Student: The target is a bacterial maltose O-acyltransferase (MAT)-like acetyltransferase, and the starting design is an 85-residue minibinder.

Target: MKKILRKISTKLHKLKIYYYKHILSNYKLNSKCKINMPTLFNTFKGSNIQIADDVILGFFPSPYFYDSYNHIDIRHGGGCYIKSKTVINNNFCLIANKCDIVIEENCFIGTNFKALNSDFHGLLVKDRNNEQAIKNADINIGKNCFIGDNVTVLKGVSLGQNCVVAAGSVVTKSFAKNSLIAGNPAKFIKEIENEV

Starting design: SELAEMRVFFRKVINRAKAKGDPNHTKSGIAEIGKYSVVINAPQKGPDDFEANVIISDDKKVKEIDVRFKNADELAEIVLKAFNQ

How does the binder sit?

Tutor: Every structure and change in binding here is predicted, not measured. The binder's N24, T26 and S28 make backbone hydrogen bonds along target N136 and D138, while its helical R16 forms a salt bridge with D138. On the binder's sheet, I30 and V39 rest against target S158, and I55 meets target S174 through A176.

Student: What happens with N24M and H25Y in the binder's loop, plus S57R in strand 3?

Tutor: The modelled interface deteriorates. In the parent, N24 hydrogen-bonds to the backbone of target Q132 and I134, H25 lies against target K98, C99 and N136, and S57 grazes target K177. The candidate has no reliable placement, so no single mutation can be blamed.

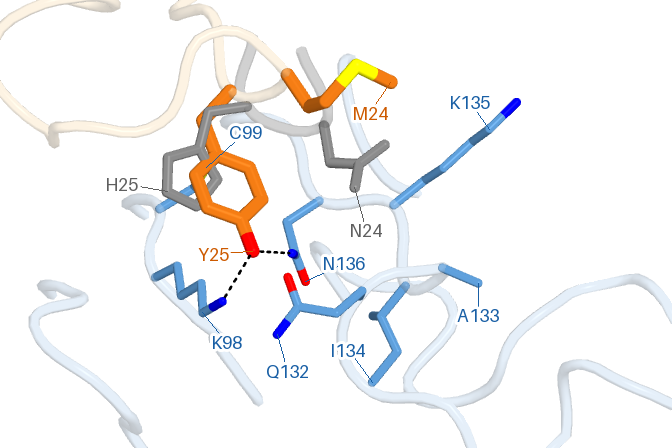
H25Y and N24M near target K98, C99 and Q132 through N136, with old side chains gray, new ones orange and target residues blue. Only one of the repeated predictions is pictured each time, with dashes for its possible hydrogen bonds; the text follows the consensus of the predictions, so the two can differ.

Student: And N24D alone?

Tutor: The calculation is essentially indifferent. Aspartate still touches target K135 but loses asparagine's hydrogen bonds, suggesting those bonds are not decisive.

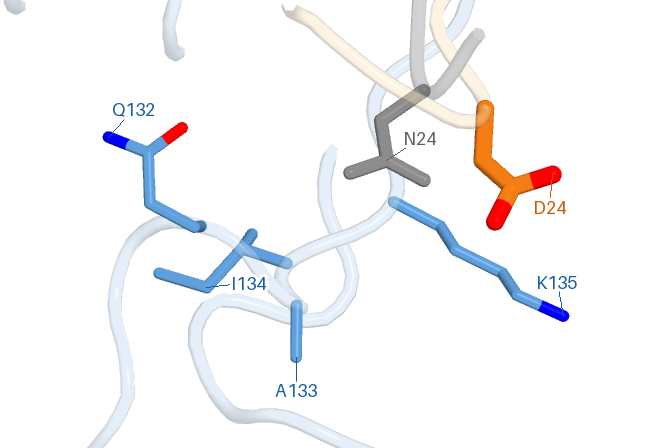
N24D beside target Q132 through K135.

Student: What about V39I, in strand 2?

Tutor: The modelled interface improves greatly, and this becomes the parent. Both residues contact target S158, but isoleucine's extra carbon may fill the space better. Elsewhere, binder K27 gains a hydrogen bond to target K98's backbone and binder D59 a salt bridge with target K177, while binder I55 leaves target F175.

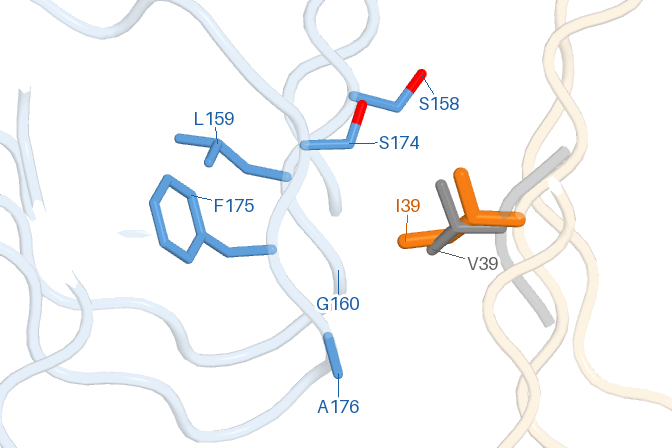
V39I near target S158, G160 and F175.

Student: Suppose that position takes a negative charge, I39E?

Tutor: That is strongly disfavored by the calculation. Isoleucine's packing against target S158 gives way to an uncertain binding pose. Partly burying a charge may cost too much.

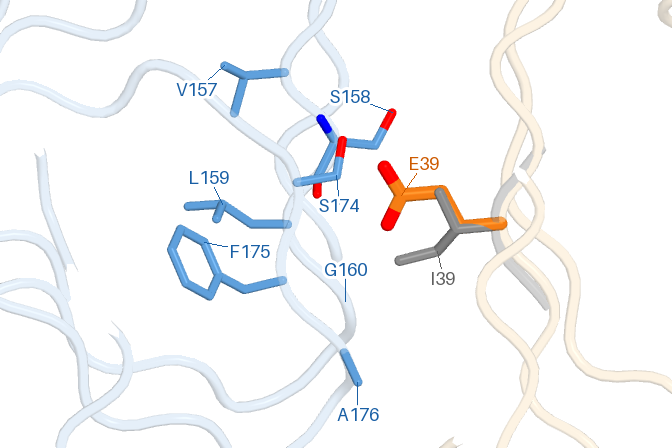
I39E laid onto the earlier design's pose, near target S158 and F175.

Student: Back in the loop, how does H25Q fare?

Tutor: It is favored by the calculation and carried forward. Glutamine stays against target K98 and C99 but drops histidine's contacts with target N136, including a hydrogen bond. Binder E32 gains a hydrogen bond to target Q161. A flexible side chain may fit here more easily than a ring.

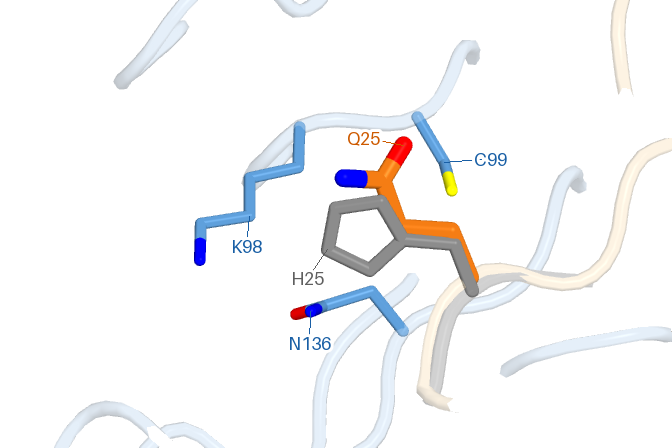
H25Q beside target K98, C99 and N136.

Student: And I30H, in strand 1?

Tutor: The modelled interface deteriorates sharply. Isoleucine nestles against target N140 and S158, whereas histidine only brushes target G142, G160 and Q161. A flat, polar ring apparently cannot replace that branched hydrocarbon.

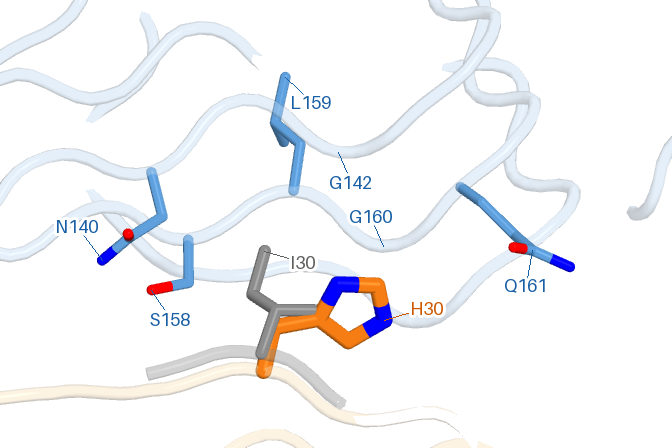
I30H near target N140, S158 and Q161.

Student: What about K12E in helix 1, Q25N in the loop and K27R in strand 1?

Tutor: The prediction is about level, so the parent stays. Position 12 has no lasting target contact either way. N25 keeps glutamine's packing and hydrogen-bonds to target N136. R27 exchanges the bond to target K98 for salt bridges with target D100 and D138, but binder R16 loses its bridge to D100. These changes may cancel.

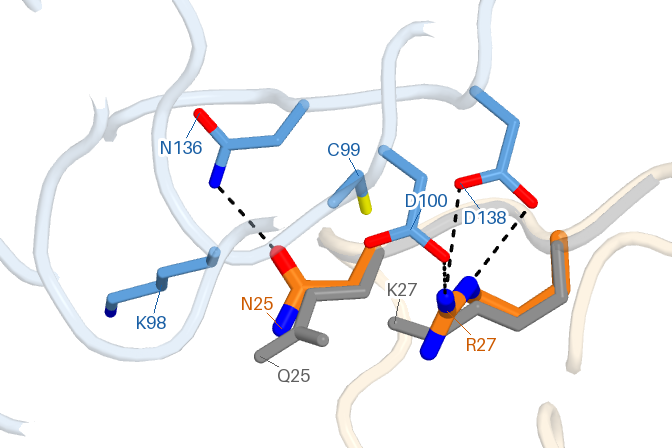
Q25N and K27R near target K98, D100, N136 and D138.

Student: Does Q25S matter?

Tutor: The modelled interface holds roughly steady. Serine trades packing against target K98 and C99 for a hydrogen bond to target N136. Several modest polar side chains seem acceptable here, though the parent keeps glutamine.

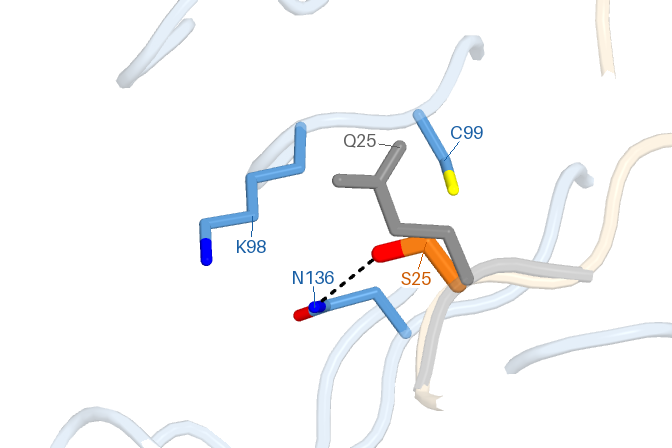
Q25S beside target K98, C99 and N136.

Student: And K27H?

Tutor: It is neither favored nor disfavored, and lysine stays. Histidine hydrogen-bonds to target D138 instead of target K98's backbone. Binder R16 and E32 lose their respective bonds to target D100 and Q161, so these polar links appear negotiable.

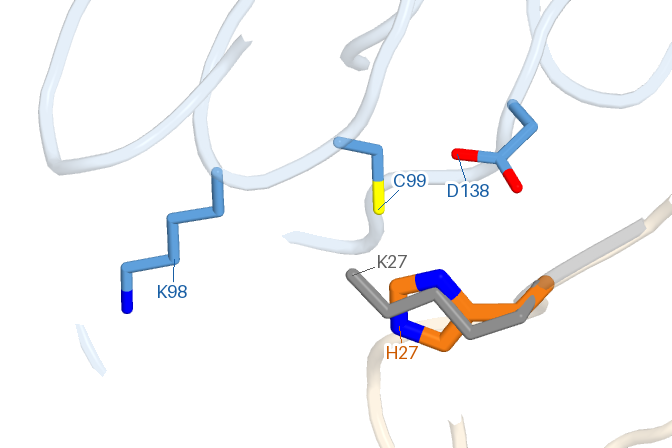
K27H near target K98, C99 and D138.

Student: What does a positive charge do, with I39R?

Tutor: The calculation disfavors it heavily. Where isoleucine sits against target S158, the arginine candidate yields no dependable pose. Taken with glutamate, this suggests the site tolerates long, charged side chains poorly, whatever their sign.

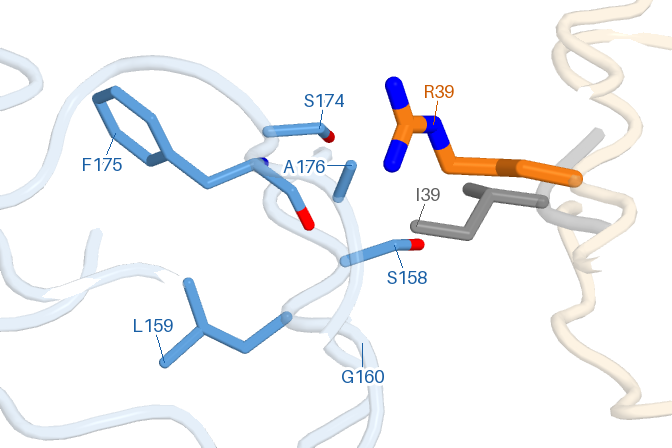
I39R near target S158, G160 and F175.

Student: How about I30L and I39N, with K35Q in a loop?

Tutor: The modelled interface deteriorates. L30 keeps target N140 but loses S158, and Q35 gives up lysine's faint contact with target K177. N39 still touches target S158 and adds hydrogen bonds to its backbone and that of target F175. Those bonds may not repay the cost of shedding water, but the mutations' effects cannot be separated.

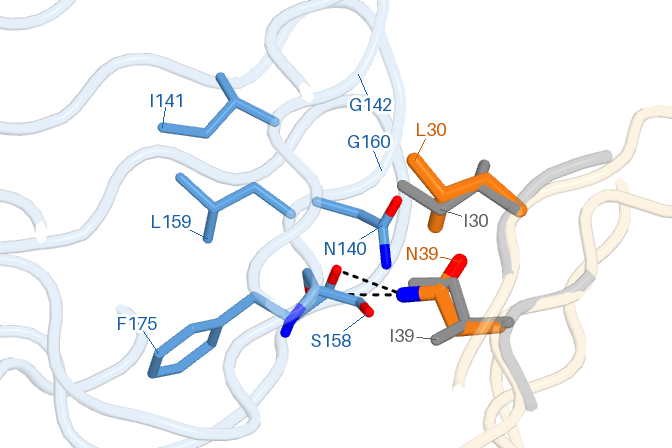
I30L and I39N near target N140, S158 and F175.

Student: And V62D, in strand 4?

Tutor: The calculation sees little difference, and valine stays. Either residue contacts target A176, and binder S57 now leans on target K177. This position may be exposed enough to tolerate charge.

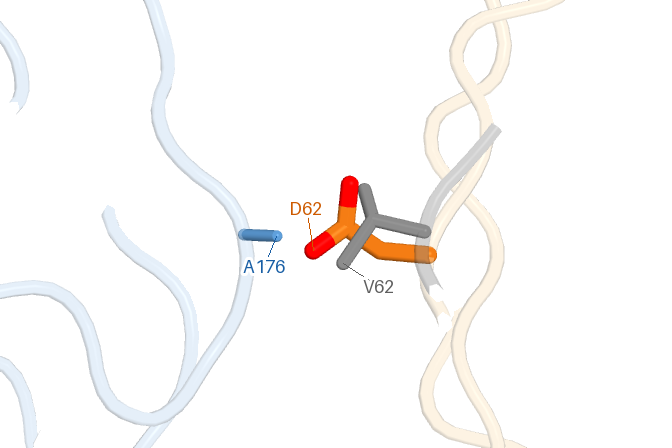
V62D beside target A176.

Student: What about N41H and P43S in strand 2, with E51K in strand 3?

Tutor: The modelled interface improves, and all three enter the parent. N41 by now only skims target G156, S158 and S174; H41 hydrogen-bonds to each, through the backbone for G156. Binder E32 loses its bond to target Q161. Positions 43 and 51 make no persistent target contact before or after, so histidine is a plausible contributor, but no candidate isolates it.

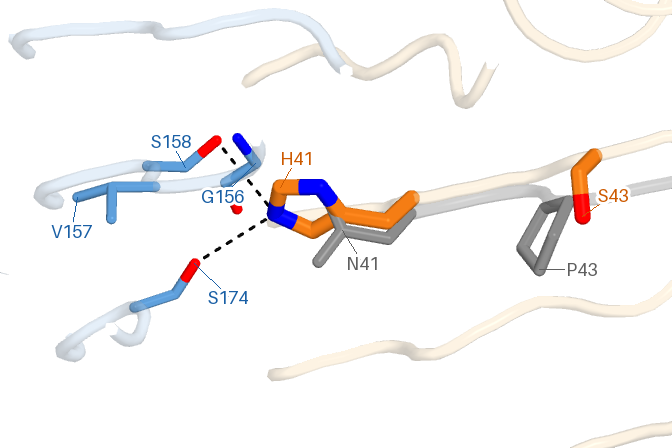
N41H and P43S with target G156, S158 and S174.

Student: What if I39V now restores the original residue?

Tutor: The reversal is disfavored by the calculation. Valine scarcely reaches target S158, G160 and F175. Although binder I55 regains target F175, isoleucine's extra reach again seems useful.

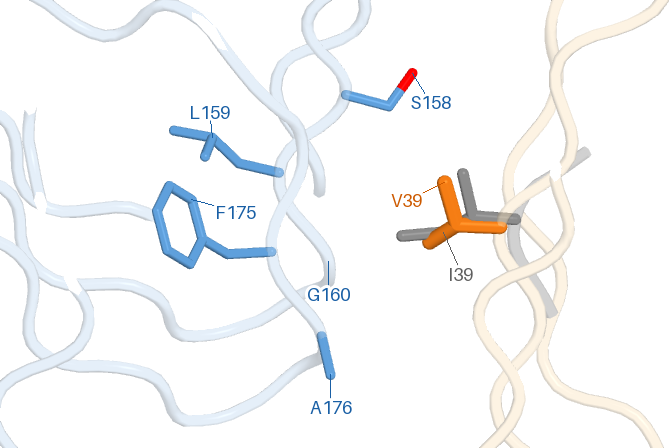
I39V near target S158, G160 and F175.

Student: And S28G, in strand 1?

Tutor: The calculation favors it, and it is kept. Glycine retains the backbone hydrogen bond to target D138 but loses serine's bond to target N140. Binder H41 settles against D138 while losing its bond to target S174. Removing the side chain may make room, though the contacts do not clearly explain the gain.

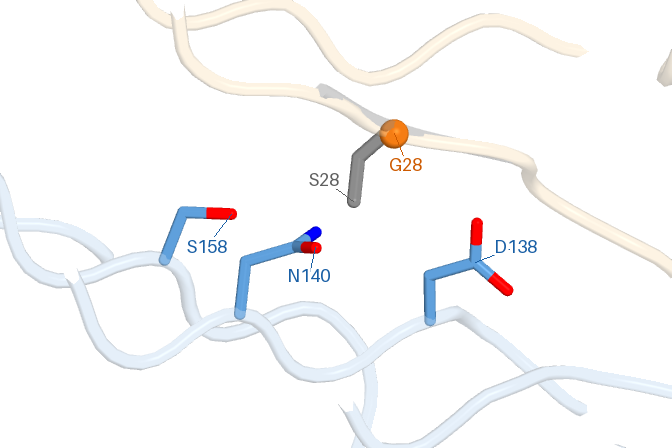
S28G near target D138, N140 and S158.

Student: Which design comes out best overall?

Tutor: That candidate, carrying H25Q, S28G, V39I, N41H, P43S and E51K. It is strongly favored over the start, and its interface is confidently predicted.

Final design: SELAEMRVFFRKVINRAKAKGDPNQTKGGIAEIGKYSVIIHASQKGPDDFKANVIISDDKKVKEIDVRFKNADELAEIVLKAFNQ

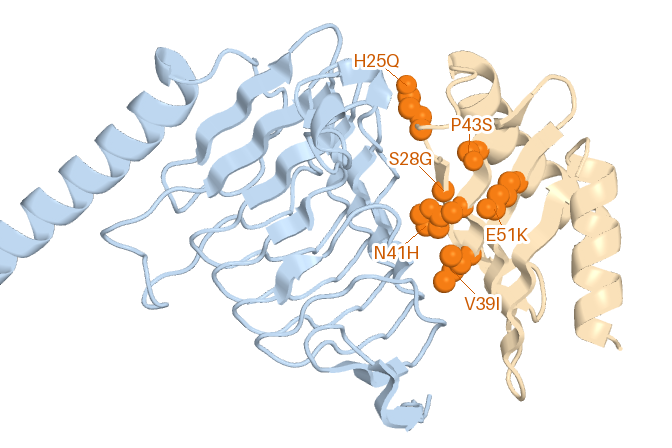
The final complex, with the target pale blue, the binder pale orange and side chains that differ from the start as orange spheres.

Student: So what does this target want from a binder?

Tutor: The predictions favor branched hydrophobic packing around target S158, with isoleucine at binder positions 30 and 39, alongside backbone hydrogen bonds from binder positions 24, 26 and 28 to target N136 and D138. On the binder, they prefer glycine to serine at 28, a modest polar residue such as glutamine or serine at 25, and histidine at 41, at least with its accompanying mutations. Positions 27 and 62 look more forgiving. They argue against charge or a shorter side chain at 39, against histidine at 30, and against assuming that extra hydrogen bonds will make up for lost packing.